The binder, a nanobody, covers a surface of the aldehyde-activating protein from Gammaproteobacteria that is made largely of β-strands, with adjoining loops and a little helix. The strands present aromatic and aliphatic side chains, while the loops supply polar and charged groups. All structures and binding effects described here are computed rather than measured, and may be mistaken.

Target sequence: MKGECLCGNVKFEIEEEIRNFYQCHCSLCRKVTGAAANAATFVQGTAFRWVSGESGIKSYKKPSGFRSDFCSECGSPVPNSLRDSGMVWIPAGLLDEAVASRISVHLHTKSAAPWELESAECVRLDGGPDSLESLNKLL

Starting binder sequence: QWQLVESGGGLVQAGGSLRLSCTASGFSIENMLMGWYRQTAGNEREWVAFILANVFIWYADSVKGRFTISRDNAKNTVYLQMNSLKPEDTAVYYCAAFDVMTGARSWGQGTPVTVSS

Folding the sequences together gives this model.
């Protein structure tokens, strides 16, 4: 299975079957992604390799030990080692489509943003709206 | 304040079984990546098994099919069932907890396991 950042500068390969993803709804995960949750998994370090672009990765670390690695060109969060564990953290959104994979665990659901909840009348479009005006009528 | 306490180690004959337990205090294991590691004299600590929820489970190739990791959230405890033990499994076994949100880590004191031939 292959993965890459938004700009394609950072590329990696995984020689382990990925079946499951988790979503973490904690406030830290929402801030690092700008989204409702952070979808990810772990793989063994022996199953992971960089293909290209490792030198273009930058890190942000908190004193607590939290670490976010990202592409210096496009800002995409990228894989990083869970130190001392032998595991590599994998952001789900960077992977080529894995047809057998599913979200099977939600973490920190008590910390989920209140706006994550969908209304019963939620509109679903197969593609984008026809125009910004048509989108605004739905908002 | 975070503590992990391992138990269940000891001396066992090759081919035998042991069940290790790791009880957490000061935090809940429910949302944690929990793991077992082992260390032989003169070597680096190596991972053995990981569990996140009851769905994400990983084993080192050397223990696949022989060891089973499990957890009981109500008891705040993680287990390692070790079957078909070999002398190569002789090590100090450590429980570890990783908070994937904060990067916080906690290690147990270790429980020695000796497998005699």
């Amino acid at each position: 299975m292959k993965g890459e950042c938004l700009c394609g500068n950072v590329k990696f390969e995984i020689e382990e079957e990925i079946r499951n993803f988790y979503q973490c709804h904690c406030s830290l995960c929402r801030k690092v992604t700008g989204a409702a949750a952070n979808a990810a998994t772990f793989v063994q370090g022996t199953a992971f390799r960089w293909v290209s672009g490792e030198s273009g990765i930058k890190s942000y670390k908190k004193p607590s030990g939290f670490r976010s690695d990202f592409c210096s060109e496009c800002g995409s969060p990228v894989p990083n080692s869970l130190r001392d564990s032998g595991m590599v953290w994998i952001p789900a959104g960077l992977l080529d489509e894995a047809v057998a994979s599913r979200i099977s665990v939600h973490l920190h659901t008590k910390s989920a943003a209140p706006w994550e909840l969908e209304s019963a009348e939620c509109v679903r479009l197969d593609g984008g709206p026809d125009s910004l005006e048509s989108l605004n009528k739905l908002l | 304040q975070w503590q992990l306490v391992e138990s269940g180690g000891g001396l066992v004959q090759a081919g035998g079984s042991l069940r290790l337990s790791c009880t957490a205090s000061g935090f809940s294991i429910e949302n944690m990546l929990m793991g077992w590691y082992r260390q032989t004299a003169g070597n680096e600590r190596e991972w053995v098994a990981f569990i996140l929820a009851n769905v994400f489970i990983w084993y080192a190739d050397s223990v696949k099919g022989r060891f089973t990791i499990s957890r009981d959230n109500a008891k705040n405890t993680v287990y390692l069932q070790m079957n078909s033990l070999k002398p190569e499994d002789t090590a100090v076994y450590y429980c570890a907890a990783f908070d994937v949100m904060t990067g916080a880590r906690s290690w147990g004191q270790g429980t020695p396991v000796t497998v005699s031939s």

Residues are numbered sequentially along each chain, not by an antibody scheme. The binder meets the target through its three variable loops (CDR1 to CDR3) and framework residues Tyr37 and Trp47. Each variant is made from, and compared with, the baseline, meaning the best design so far.

## Variant 1

In CDR1, Asn31 to Ser is paired with Leu33 to Val. The original residues touch target His108 and Phe42, respectively. Predicted affinity holds, and the starting design remains the baseline. Ser31 still meets His108, whereas Val33 has no steady partner, suggesting that this contact with Phe42 is dispensable here.

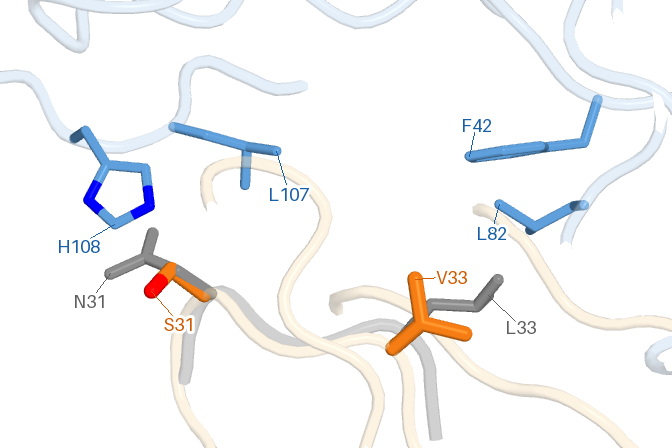
Asn31 to Ser and Leu33 to Val, with old side chains gray, new ones orange, and target residues, including Phe42 and His108, blue. Each close-up shows one of several predicted models, with close polar atoms joined by dashes; the text goes by what most predictions agree on, which may be fewer bonds.

## Variant 2

Phe98 to Ile replaces a CDR3 ring lying against target Leu82 and Ser85. The modelled grip neither tightens nor loosens. Ile98 keeps only Leu82, and binder Arg105 trades its salt bridge with target Asp84 for packing. New contacts may offset those lost.

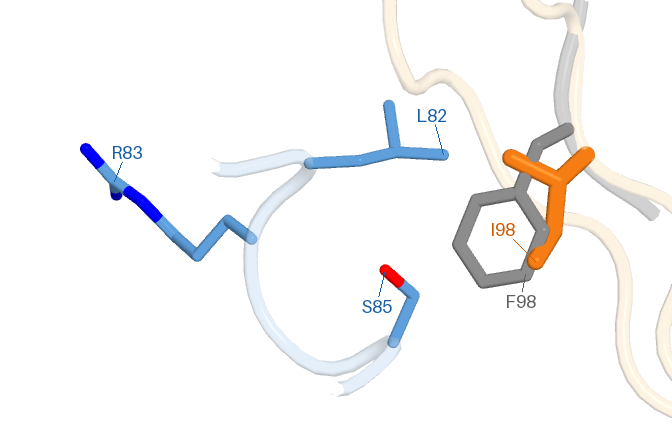
Phe98 to Ile, beside target Leu82, Arg83 and Ser85.

## Variant 3

Leu33 to Phe enlarges a side chain that touches target Phe42. The swap is predicted to be neutral for binding. Phe33 meets the same residue, while binder Leu52 loses target Tyr22, so the added bulk appears to bring no net benefit.

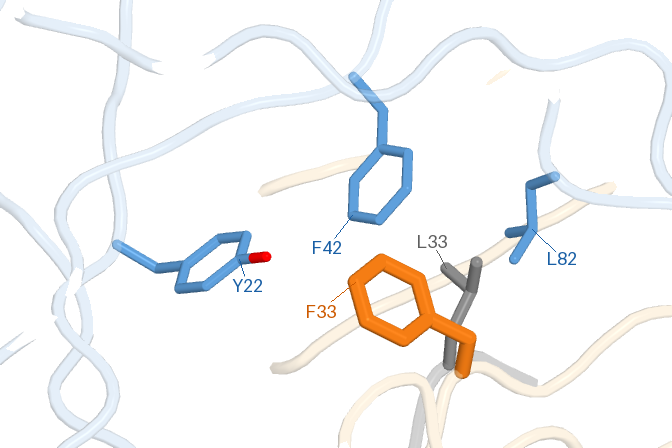
Leu33 to Phe, with target Tyr22, Phe42 and Leu82.

## Variant 4

Asn31 to Asp puts a negative charge where the amide meets target His108. The swap is computed to be binding-neutral. Asp31 touches target Leu107 as well as His108, and its close resemblance in shape to asparagine may explain the tolerance.

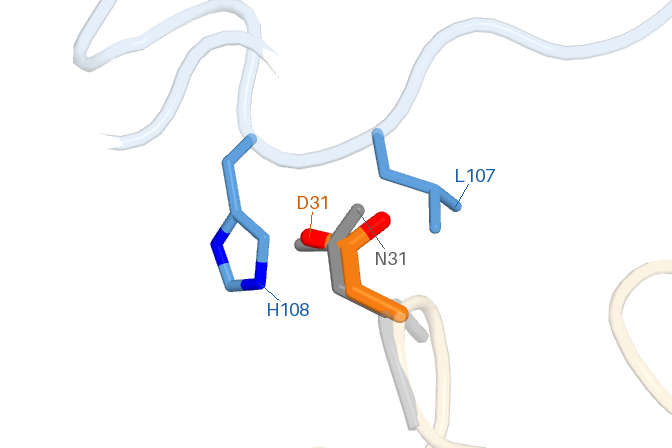
Asn31 to Asp, beside target Leu107 and His108.

## Variant 5

Asn31 to Tyr brings an aromatic ring to the same contact with target His108. Expected affinity is essentially unchanged. Tyr31 rests on His108 without finding another partner, so the ring seems to add little.

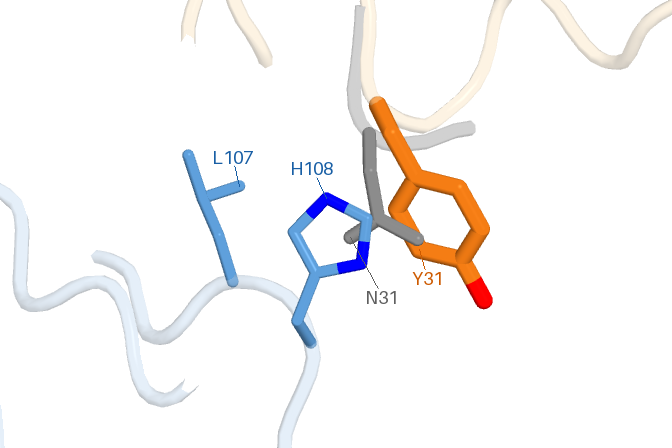
Asn31 to Tyr, beside target Leu107 and His108.

## Variant 6

Phe50 to Asn removes a CDR2 ring that covers target Ser85 and Met87. The variant's predicted grip is about that of the baseline. Asn50 retains only Met87, but binder Leu52 now reaches target Phe42, which may compensate.

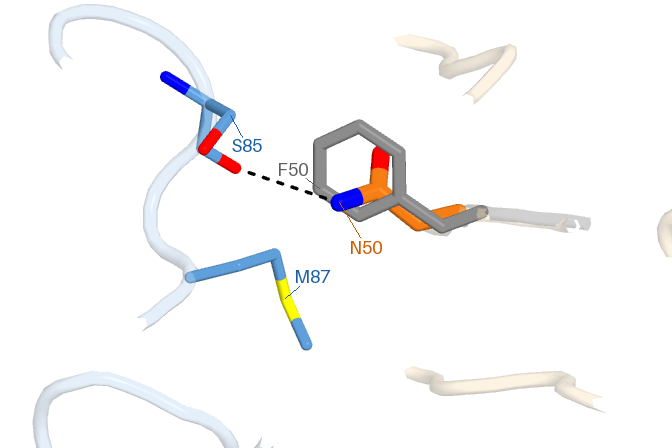
Phe50 to Asn, with target Ser85 and Met87.

## Variant 7

Asn31 to Arg replaces the amide against target His108 with a long, positively charged side chain. The swap is predicted to be unfavorable for binding and is dropped. The complex cannot be modelled with confidence, so the cause is unclear. Bulk alone seems unlikely, since tyrosine is tolerated.

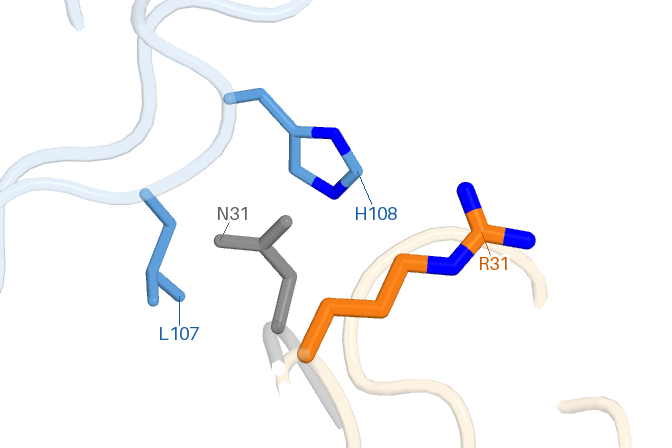
Asn31 to Arg, with target Leu107 and His108.

## Variant 8

Phe98 to Leu substitutes an aliphatic group for the ring on target Leu82 and Ser85. The swap is binding-neutral in the model. Leu98 makes no lasting contact, while binder Trp47 picks up Ser85. As with isoleucine, the result suggests that the starting design does not depend on this ring.

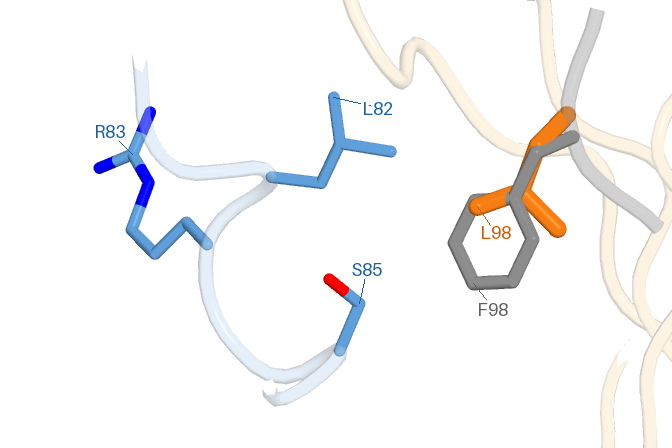
Phe98 to Leu, with target Leu82, Arg83 and Ser85.

## Variant 9

Phe56 to Met alters a CDR2 residue that sits on the target's strands, against Asn20, Phe21, Tyr22 and Val105. As a result, predicted affinity increases, and this variant becomes the baseline. Met56 keeps those partners and adds target Thr41, while binder Val55 shifts from target Val105 to Ser104. A flexible, unbranched hydrophobic chain probably follows this surface more closely than a rigid ring can.

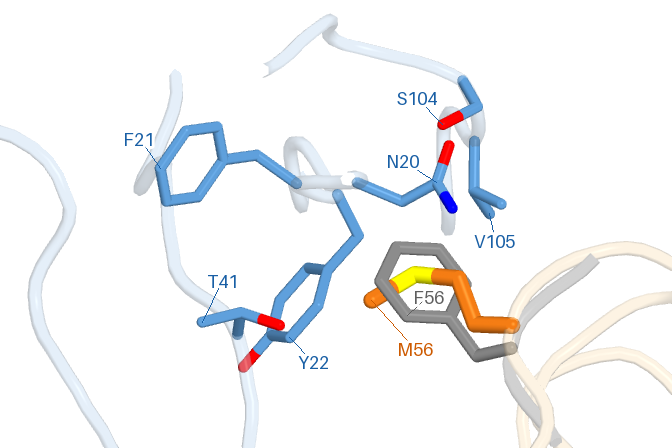
Phe56 to Met, among target Asn20, Phe21, Tyr22, Thr41, Ser104 and Val105.

## Variant 10

Ala53 to Gly deletes a CDR2 methyl group resting on target Val105. The modelled grip tightens, and Gly53 joins Met56 in the baseline. Gly53 only grazes Val105, and the backbone hydrogen bond between binder Thr102 and target Phe66 disappears. These losses do not explain the gain, although glycine's backbone freedom may let the loop settle more comfortably.

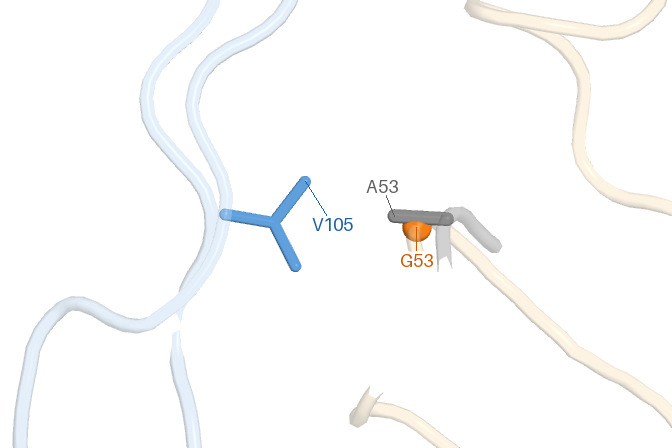
Ala53 to Gly, beside target Val105.

## Variant 11

Leu52 to Phe enlarges a CDR2 residue that, in this baseline, touches target Tyr22 and Leu107. The swap is computed to be unfavorable for binding, so leucine stays. Phe52 keeps both contacts and adds target Phe42, but binder Asn31 loses a hydrogen bond that it now makes to the backbone of target His108. The ring may nudge neighboring CDR1 out of place.

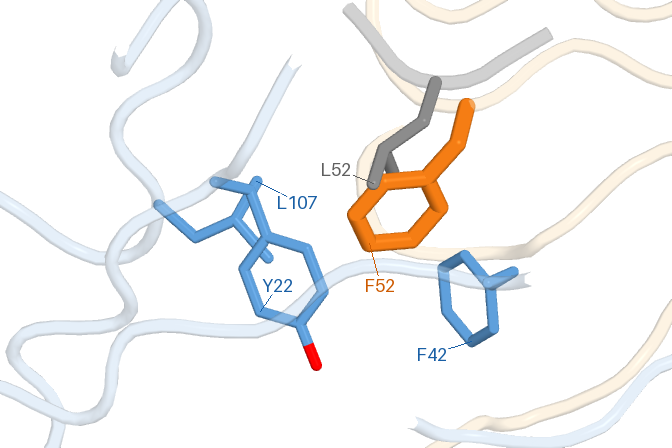
Leu52 to Phe, among target Tyr22, Phe42 and Leu107.

## Variant 12

Leu52 to Phe, at target Tyr22 and Leu107, is combined with Trp58 to Asp. Trp58, also in CDR2, lies against target Phe42 and Met87 and hydrogen-bonds to the Phe42 backbone. The pair is a large loss for predicted binding. Phe52 has the same partners as when introduced alone, whereas Asp58 forfeits the tryptophan's contacts and places a negative charge near target Glu16. The additional damage therefore probably comes from position 58, through lost contacts and repulsion.

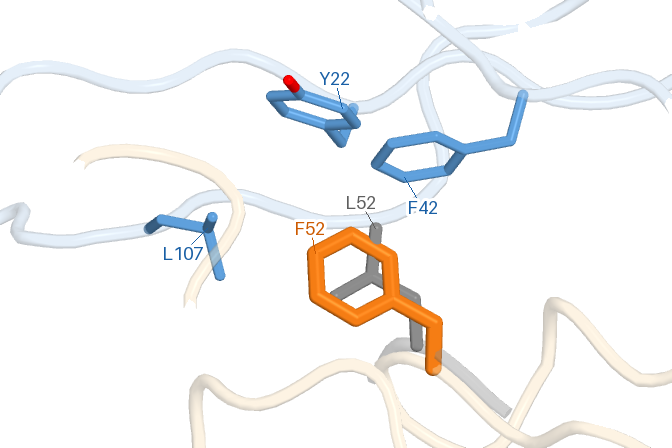
Leu52 to Phe in the paired variant, with target Tyr22, Phe42 and Leu107.

## Variant 13

Asn31 to Pro accompanies Phe98 to Leu. Asn31 touches target Leu107 and His108, bonding to the latter's backbone, and Phe98 meets target Leu82 and Ser85. With both swaps, expected affinity decreases, and neither is kept. Pro31 retains only its packing with His108, and Leu98 only Leu82. Proline cannot donate the hydrogen bond and is a plausible cause, but Leu98 was neutral only on an earlier baseline, so neither effect is isolated.

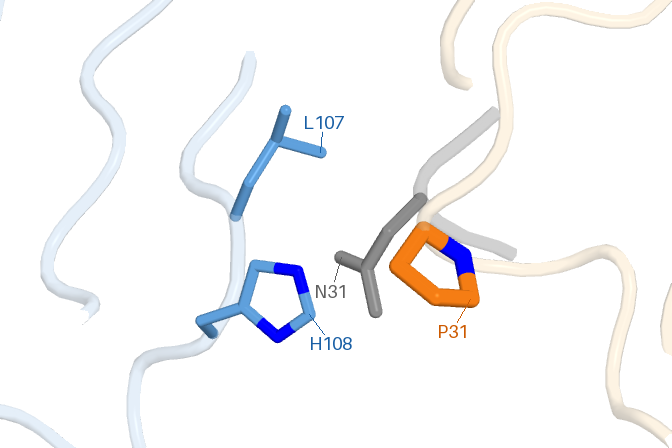
Asn31 to Pro, beside target Leu107 and His108.

## Variant 14

Leu33 to Ile moves the branch point of a side chain touching target Phe42. The predicted grip loosens, and the baseline stands. Ile33 still reaches Phe42, but binder Phe98 loses target Ser85, and binder Tyr37 hydrogen-bonds to the target backbone at Asp84 instead of Ser85. A subtle shift in seating may be responsible. Branching alone is a doubtful explanation, because the similarly branched valine was tolerated in variant 1.

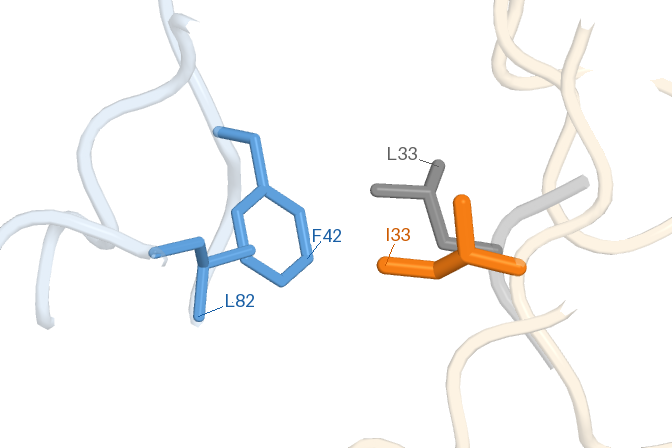
Leu33 to Ile, with target Phe42 and Leu82.

## Variant 15

Phe50 to Gly and Trp58 to Ser replace two CDR2 aromatics, the first touching target Ser85 and Met87, the second Phe42 and Met87. The combination is predicted to be strongly unfavorable for binding. Neither new residue holds a steady contact, and the hydrogen bond to the Phe42 backbone is gone. Uncovering this hydrophobic patch is the likely cause, though each swap's share is unknown.

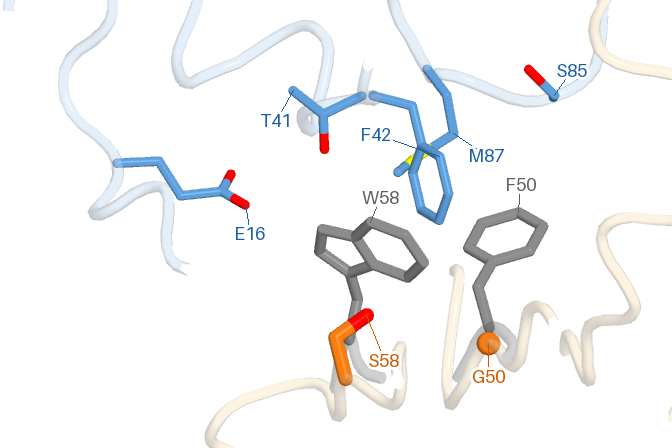
Phe50 to Gly and Trp58 to Ser, with target Glu16, Thr41, Phe42, Ser85 and Met87.

## Variant 16

Met56 to Trp changes the residue lying against target Asn20, Phe21, Tyr22, Thr41 and Val105. The swap is a large loss for computed binding, so methionine stays. No reliable bound arrangement emerges. The ranking of methionine over phenylalanine, with tryptophan faring so poorly, suggests limited room for rigid bulk.

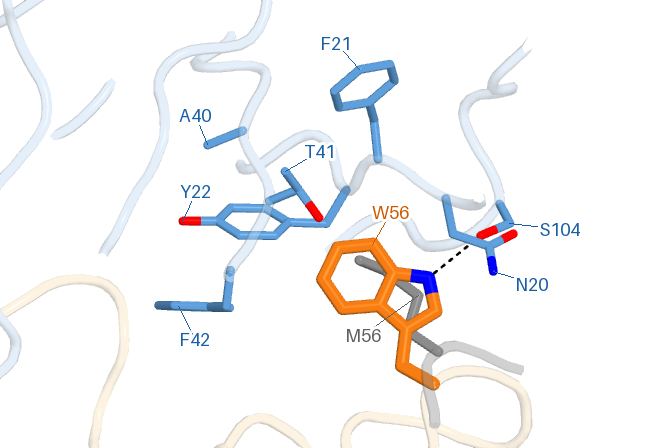
Met56 to Trp, with target Asn20, Phe21, Tyr22, Thr41 and Phe42.

## Variant 17

Phe50 to His places a smaller, polar ring at the contact with target Ser85 and Met87. Predicted affinity holds, leaving the baseline unchanged. His50 keeps only Met87, which binder Trp47 now also touches. As with asparagine, retaining Met87 may be sufficient.

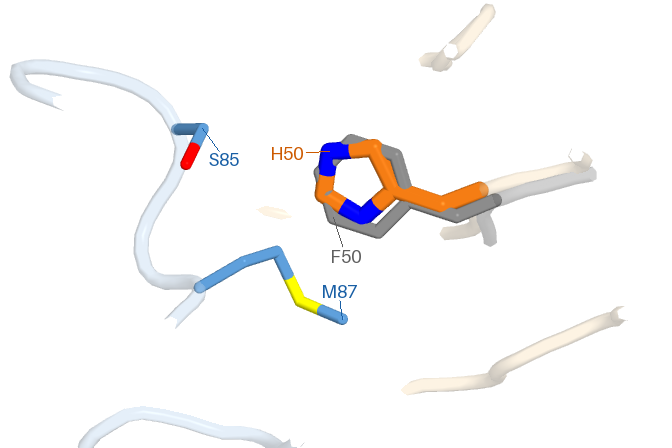
Phe50 to His, beside target Ser85 and Met87.

## Variant 18

Phe50 to Tyr is paired with Met101 to Val in CDR3. Phe50 lies on target Ser85 and Met87, and Met101 on target Cys24, Cys26, Cys29 and Phe66. The modelled grip tightens, and both swaps enter the baseline. Tyr50 preserves the ring's contacts and adds a hydrogen bond to the Ser85 backbone, while binder Tyr37 moves its bond from there to target Asp84. Val101 sits against target Cys26, Leu28 and Phe66, and binder Arg105 gains a bond to the backbone of target Arg83. Richer hydrogen bonding, a better fit of the compact valine, or both could account for the gain.

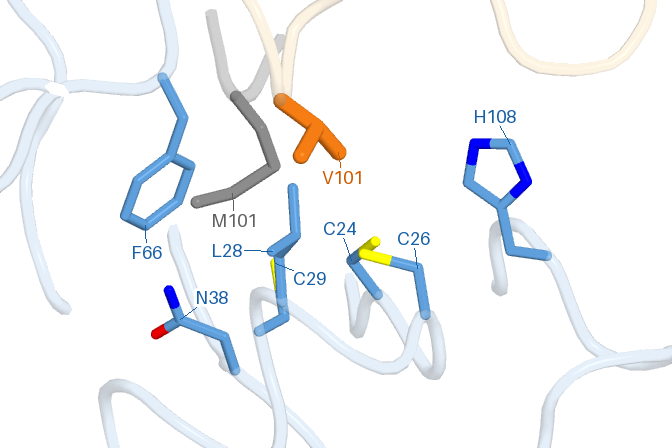
Met101 to Val, among target Cys24, Cys26, Leu28, Cys29 and Phe66.

## Final design

The best design carries Phe50 to Tyr, Ala53 to Gly, Phe56 to Met and Met101 to Val. Its interface is confidently modelled, and its predicted binding is far better than that of the starting design.

Final binder sequence: QWQLVESGGGLVQAGGSLRLSCTASGFSIENMLMGWYRQTAGNEREWVAYILGNVMIWYADSVKGRFTISRDNAKNTVYLQMNSLKPEDTAVYYCAAFDVVTGARSWGQGTPVTVSS

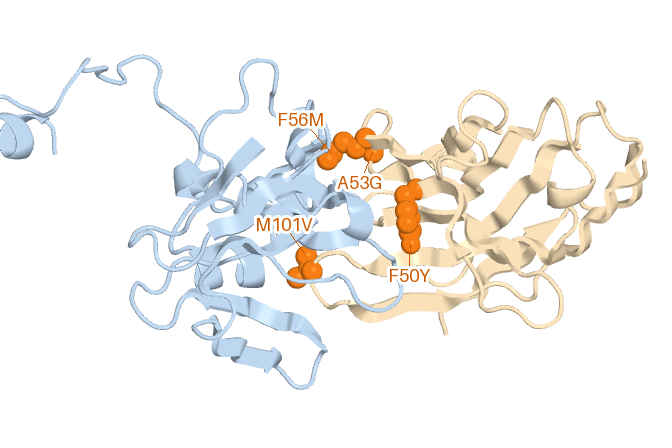
The final complex, with the target pale blue, the binder pale orange, and side chains that differ from the start as orange spheres.

## What the target favors

The predictions favor an interface carried by the binder's CDR2: tryptophan at 58 to cover target Phe42 and Met87 and bond to the backbone, flexible methionine at 56 against the strands, leucine at 52 and glycine at 53. Tyrosine at 50 and valine at 101 are favored as a pair. Binder Tyr37, Tyr50 and Arg105 then hydrogen-bond along the target backbone from Arg83 to Ser85, with Arg105 also forming a salt bridge to Asp84.

Binder positions 31, 33 and 98 accept several swaps in the starting design, with no predicted gain. The predictions argue against arginine at 31, isoleucine at 33, phenylalanine at 52, and proline at 31 combined with leucine at 98. They weigh most heavily against tryptophan at 56 and the paired swaps that replace Trp58 with a small polar or acidic residue.